The starting design was a 122-residue nanobody set against a bacterial type I restriction modification DNA specificity domain-containing protein.

Target sequence: MPLRFKGFTQPWQRTKLVDLASKITMGQFPQSSNYTTNPQDYILVQGNSDIVEQRIVPRTYTTQITKQAQVGDLIFTVRAQVGGMAITEYPVVLGRGVCAIASENKFLYYALQAYKQQGHWELLASGTIFASITSSQLKNITLAYPEVEEQEKIINLFEQVYQLIAQTDQLVHLYEQQKFILMQALIAKS

Starting nanobody, numbered sequentially rather than by an antibody scheme: QVQLQESGGGLVQAGGSLRLSCAASGNIGINNFMGWYRQAPGKEREFVAGITSRGRPFYADSVKGRFTISRDNAKNTVYLQMNSLKPEDTAVYYCAVVLFIGPGVLPYLRYWGQGTQVTVSS

Structure prediction before any mutation:
Amino acid sequence: MPLRFKGFTQPWQRTKLVDLASKITMGQFPQSSNYTTNPQDYILVQGNSDIVEQRIVPRTYTTQITKQAQVGDLIFTVRAQVGGMAITEYPVVLGRGVCAIASENKFLYYALQAYKQQGHWELLASGTIFASITSSQLKNITLAYPEVEEQEKIINLFEQVYQLIAQTDQLVHLYEQQKFILMQALIAKS
Amino acid sequence: QVQLQESGGGLVQAGGSLRLSCAASGNIGINNFMGWYRQAPGKEREFVAGITSRGRPFYADSVKGRFTISRDNAKNTVYLQMNSLKPEDTAVYYCAVVLFIGPGVLPYLRYWGQGTQVTVSS
Repeated sequence: MPLRFKGFTQPWQRTKLVDLASKITMGQFPQSSNYTTNPQDYILVQGNSDIVEQRIVPRTYTTQITKQAQVGDLIFTVRAQVGGMAITEYPVVLGRGVCAIASENKFLYYALQAYKQQGHWELLASGTIFASITSSQLKNITLAYPEVEEQEKIINLFEQVYQLIAQTDQLVHLYEQQKFILMQALIAKS
Repeated sequence: QVQLQESGGGLVQAGGSLRLSCAASGNIGINNFMGWYRQAPGKEREFVAGITSRGRPFYADSVKGRFTISRDNAKNTVYLQMNSLKPEDTAVYYCAVVLFIGPGVLPYLRYWGQGTQVTVSS
């Protein structure tokens, strides 16, 4: 039986992604002549090769804005292994291998993670697991979604957990700095 | 909770300058993005400029060369210097802070200011 907060017995409704996201932006290649290595140019995200451990790692740049995502948007790979996900820490230009999903509803991020964990992205991909998904396929996926009050309780629980994680990360960072200082002092290196 | 306090908006003639400020109170963590967005009447809110906690700036194409973003990490304050202002820059300007939590940049927290009006007369 699934775990539920007290007082919540209604089945979760199935709701389309297009009705939950505030914006879905499919990527579009810049012209190849506008690709650069200059890190002051716009950051280009083309696919899974730009995502390392669920983070955007800037590698390729462009002088041409085709489609953009804002900081905090979910970047989702739609080609060459569908289902890579990262929240972008940067404004980025989107190549054809990715899209951006924007939402002010934090529950959507958890719903999409659950969809991935259940293997549903592989089921959507055309042909093989290396196939792509179309804009229409993406917009029409359905997600299990509870009433707003239940969403808020779930979000609040996860935020408390993530705040503890953030506090622990700060402590680890502090102790790493202390370790570095001790190494310099005890081992007489500069 | 993070609270954002904006200042520096107002009325200015075309070609003039304004400097917006936004101070964040509370814990904004070590990995964040501070920025400015604007919304003109009847239009969607759009990105103007932002800066990472490490100091890397980003600008919308429409403001490059005219606007300069900077931040003071000791004061948790972001500044937007707006030069060569045009009537098209008229909008409510919103400060935003986005905090990134944990390894892999998992769910984040986003905070908005109340907005400050910038009006550029011709």

The binder's F33, F47, F58, V98 and F100 covered a patch formed by target I43, V71, E89, Y90 and P91. Further along CDR3, I101, L106 and P107 gathered around Y162 on a target helix. Every structure and binding outcome here was predicted from modelled complexes, not measured. Each mutant was built on the running best and compared with it.

The F33T mutant was predicted to bind more weakly than the running best. In CDR1, the phenylalanine had rested on target V71 and P91, whereas threonine only grazed E89. The small polar side chain probably could not fill the ring's place.

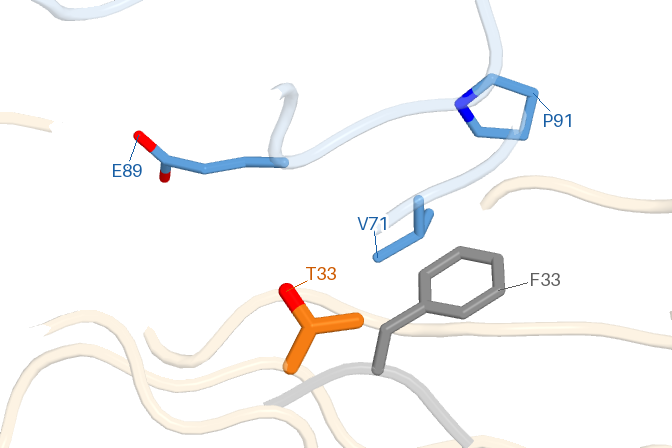
F33T near target V71, E89 and P91, with the old side chain gray, the new one orange and target residues blue. The close-ups each come from a single predicted structure, whose polar contacts are dashed; the discussion ignores those that don't recur across predictions.

With F33I, the binder fell far short of the running best in the prediction. No reliable pose emerged to compare with the ring's contacts on target V71 and P91. Isoleucine is greasy too, so hydrophobicity alone seemed insufficient.

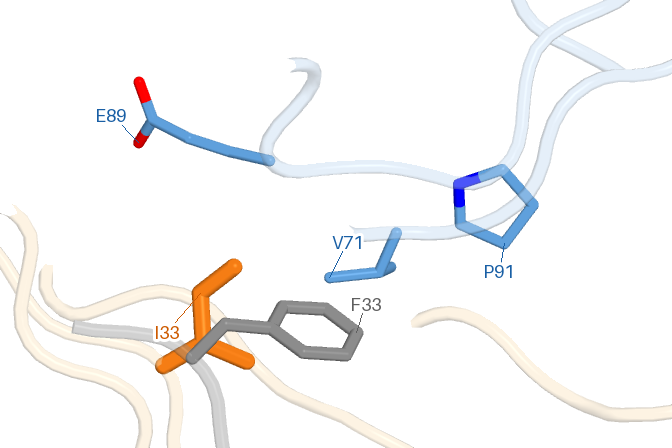
F33I beside target V71, E89 and P91.

Together, F100Y and V105H in CDR3 strongly disfavored modelled binding. F100 had lain against target V71 and E89, and V105 against I87. Both replacements added polarity at packing sites, but the mutant's placement was uncertain and neither could be blamed alone.

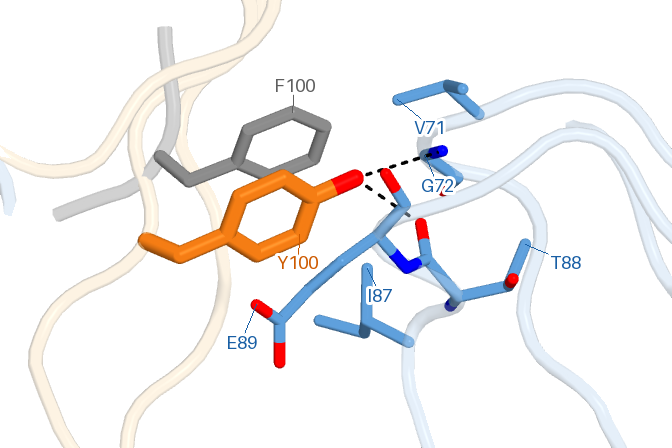
F100Y among target V71, G72, I87, T88 and E89.

F33M with I101K appeared highly detrimental to predicted binding, and gave no dependable pose. The pair removed the ring from target V71 and P91 and put a charge where isoleucine had met target Y162. Either change could have been responsible.

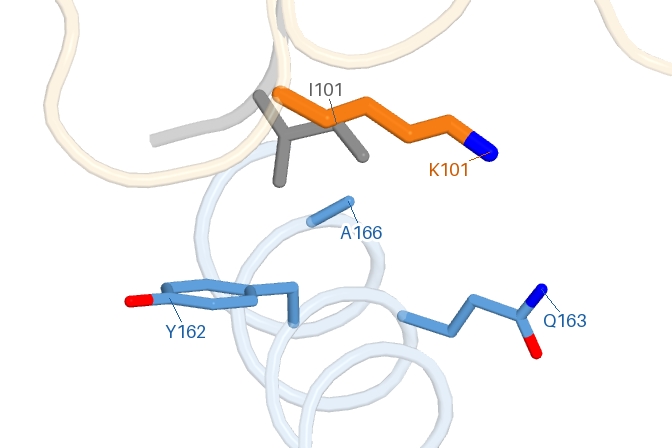
I101K, overlaid on the earlier pose, near target Y162, Q163 and A166.

Carrying Y59F and R110M, the binder was expected to engage the target much less readily. Y59 in CDR2 had only brushed target Y42, while R110 in CDR3 had hydrogen-bonded to the backbone of target V71, which methionine's side chain cannot do. The model could not place this mutant with confidence.

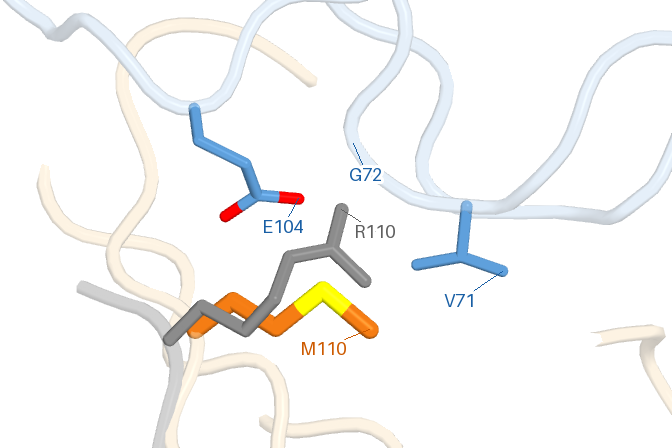
R110M, overlaid on the earlier pose, near target V71, G72 and E104.

R110L alone was also computed to bind far more weakly, again without a trustworthy pose. Leucine likewise cannot donate a side-chain hydrogen bond to target V71, suggesting that this design depended on arginine's polar tip.

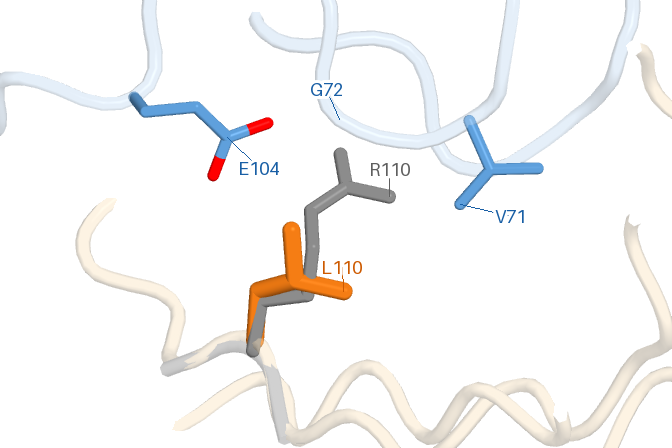
R110L, overlaid on the earlier pose, near target V71, G72 and E104.

The L106F mutant outperformed the running best in the prediction and took its place. Leucine had touched target Y162. Phenylalanine kept that contact, reached target Y110 and formed a hydrogen bond from its own backbone to Y162. A larger, flat side chain plausibly suited these aromatic neighbors.

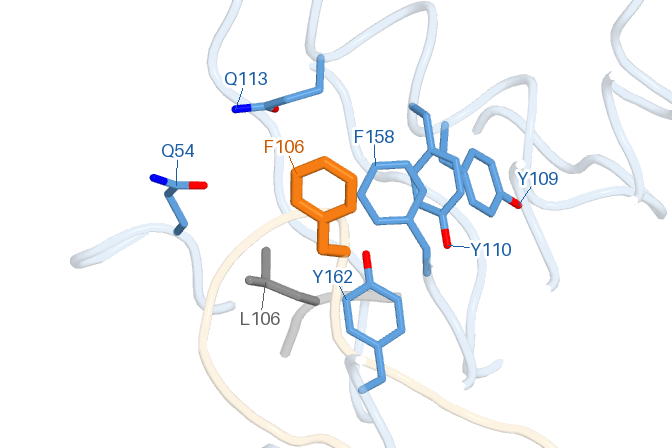
L106F among target Q54, Y109, Y110, Q113, F158 and Y162.

Combining F58L and G104R weighed heavily against predicted binding and left the pose unresolved. F58 in CDR2 had spanned target I43, Y90 and P91, and G104 in CDR3 had made a backbone-to-backbone hydrogen bond with target Q54. Lost ring surface or added bulk could each have mattered.

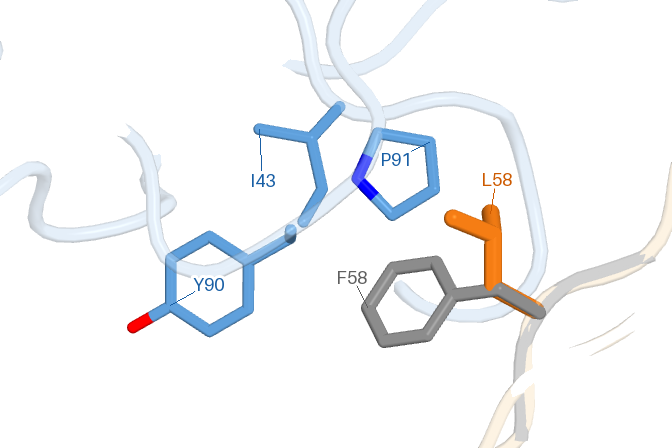
F58L, overlaid on the earlier pose, near target I43, Y90 and P91.

Y111A appeared very damaging to modelled binding, with no credible pose. This CDR3 tyrosine had scarcely reached target Q163, so its contacts did not explain the loss. It may have supported the loop's shape.

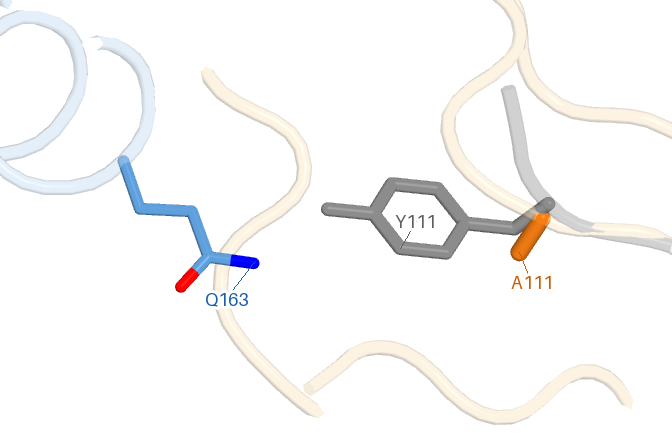
Y111A, overlaid on the earlier pose, near target Q163.

Given L109R, the binder was predicted to bind more readily, and the replacement was kept. Leucine had leaned on target E159 and Y162. Arginine instead formed a salt bridge with E159, probably a better match for that exposed acid. Binder V105 also regained contact with target I87.

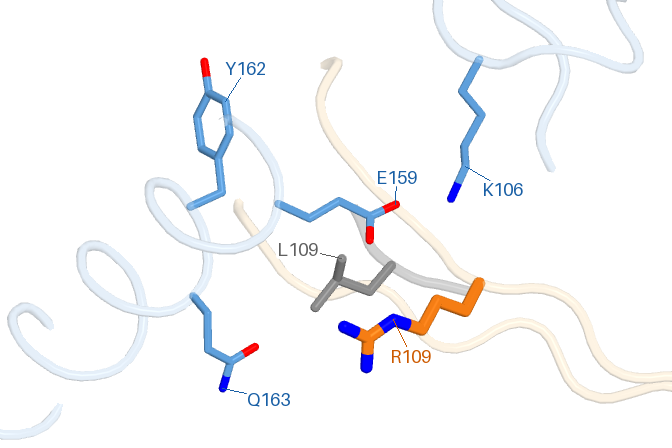
L109R among target K106, E159, Y162 and Q163.

The P107N mutant was computed to bind far more weakly than the running best. Proline had sat against target E159 and Y162, and asparagine retained only Y162. Next door, binder Y108 lost its packing and hydrogen bond with target G72 and met K106 instead. In this version of CDR3, proline's rigidity may have helped position the loop.

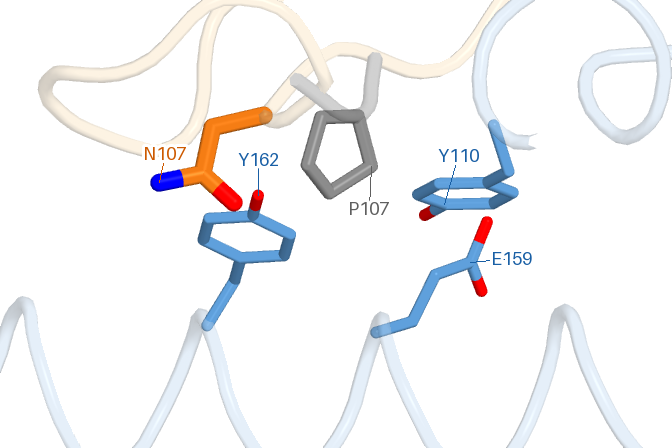
P107N beside target Y110, E159 and Y162.

P107R badly underperformed the running best in the model. Arginine kept the contact with target Y162 and made a salt bridge to E159, but binder F106 lost its packing on Y162, I101 left target Q163, and R109 came close to the like-charged target K106. The new ion pair apparently could not offset the disturbance around it.

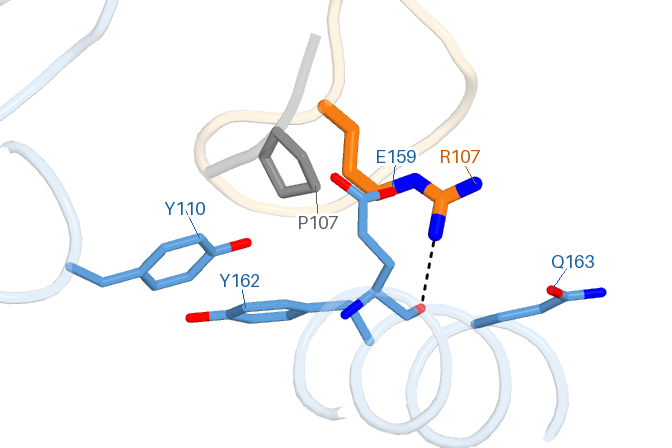
P107R beside target Y110, E159, Y162 and Q163.

G104T with V105S favored predicted binding, and both entered the running best. Glycine had only skimmed target E53, Q54 and R55, whereas threonine settled against Q54. Serine preserved valine's contact with target I87, touched E89, and hydrogen-bonded to the backbones of Q54 and I87. Binder P103 also reached target I165, and R56 bonded to the backbone of target D41. Small polar residues seemed to suit this exposed backbone, although their separate contributions were unknown.

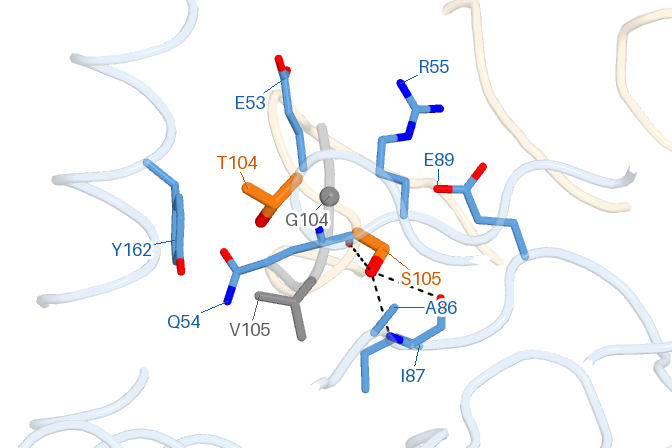
G104T and V105S, with the old binder overlaid on the new pose, near target E53, Q54, R55, A86, I87, E89 and Y162.

G102L appeared detrimental to predicted binding. Glycine had made glancing contact with target Y162 and A166, and leucine did no more with R55 and A166. Binder P103 gained a backbone hydrogen bond to target R55 but left I165, so the added bulk may have shifted the loop without packing usefully.

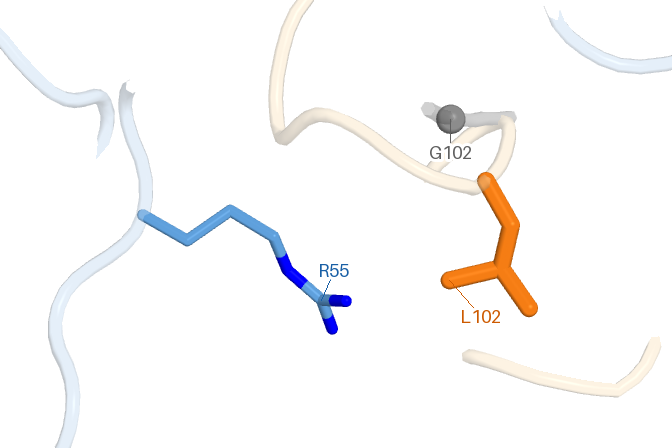
G102L near target R55.

With P103W, the binder was expected to bind less readily. Proline had nestled against I165 and A166 on the target helix, while tryptophan merely grazed target E53, R55 and D169. The large ring probably did not fit that small nonpolar spot.

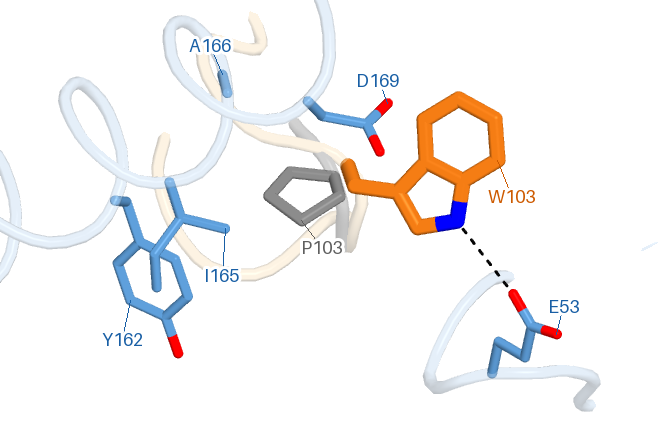
P103W among target E53, Y162, I165, A166 and D169.

P107N, now made alongside T104 and S105, was predicted to bind more tightly than the running best and was carried forward. Proline here had touched only target Y162. Asparagine kept that contact and added a hydrogen bond to its backbone. Binder P103 reached target D169, and R109 pressed against E159, though it also neared K106. Y108 again lost its bond to target G72, so that loss alone could not explain the earlier result. The new residues at 104 and 105 may have anchored the loop enough to make proline dispensable.

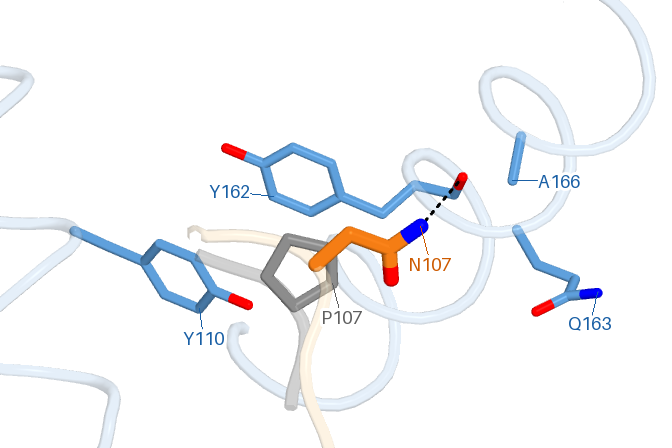
P107N beside target Y110, Y162, Q163 and A166.

The F58V mutant fell well below the running best in the prediction. Of the ring's contacts with target I43, Y90 and P91, valine kept only P91. The binder's framework also loosened, with F47 leaving target P91 and D61 losing its hydrogen bond to Y42. The broad ring probably helped seat this whole side.

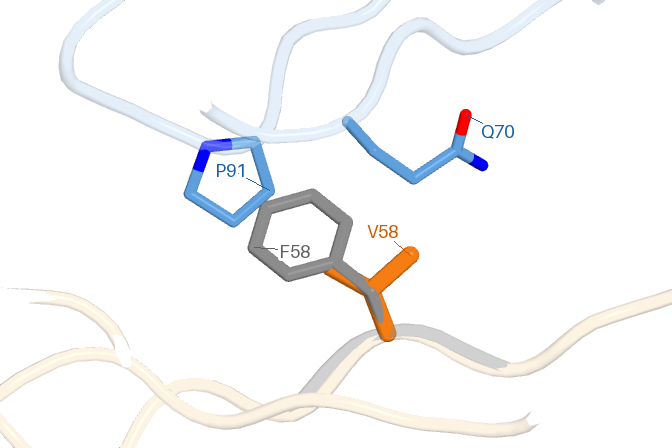
F58V, with the old binder overlaid on the new pose, near target Q70 and P91.

The best design overall carried G104T, V105S, L106F, P107N and L109R, all in CDR3. It was predicted to bind far better than the start, with a confidently modelled interface.

Final sequence: QVQLQESGGGLVQAGGSLRLSCAASGNIGINNFMGWYRQAPGKEREFVAGITSRGRPFYADSVKGRFTISRDNAKNTVYLQMNSLKPEDTAVYYCAVVLFIGPTSFNYRRYWGQGTQVTVSS

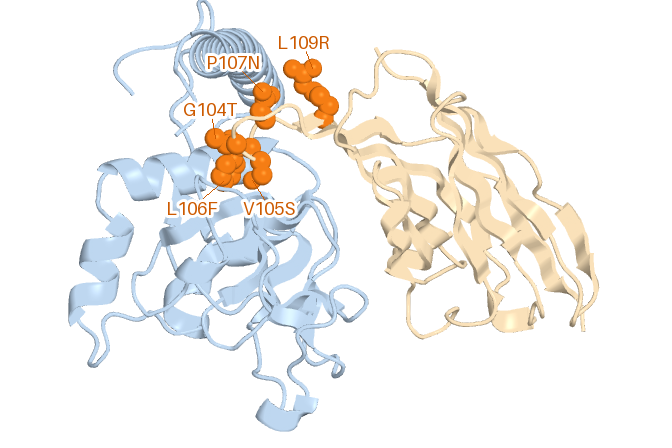
The final complex, with the target pale blue, the binder pale orange and side chains that differ from the start as orange spheres.

For this target, the predictions favored phenylalanines at binder positions 33 and 58, covering target V71, P91, I43 and Y90. They favored another at 106, which ended up among target Q54, L74, M85, A86, I87, Q113 and Y162. Around it, they preferred the small polar pair T104 and S105 against target Q54 and I87, and arginine at 109 opposite target E159. Asparagine at 107, bonded to the backbone of target Y162, was favored only once that pair was present.

The predictions argued against giving up the rings at binder positions 33 and 58, adding bulk at 102 or 103, or placing arginine at 107. They also disfavored making R110 nonpolar or trimming Y111, even though neither was among the final design's main contacts.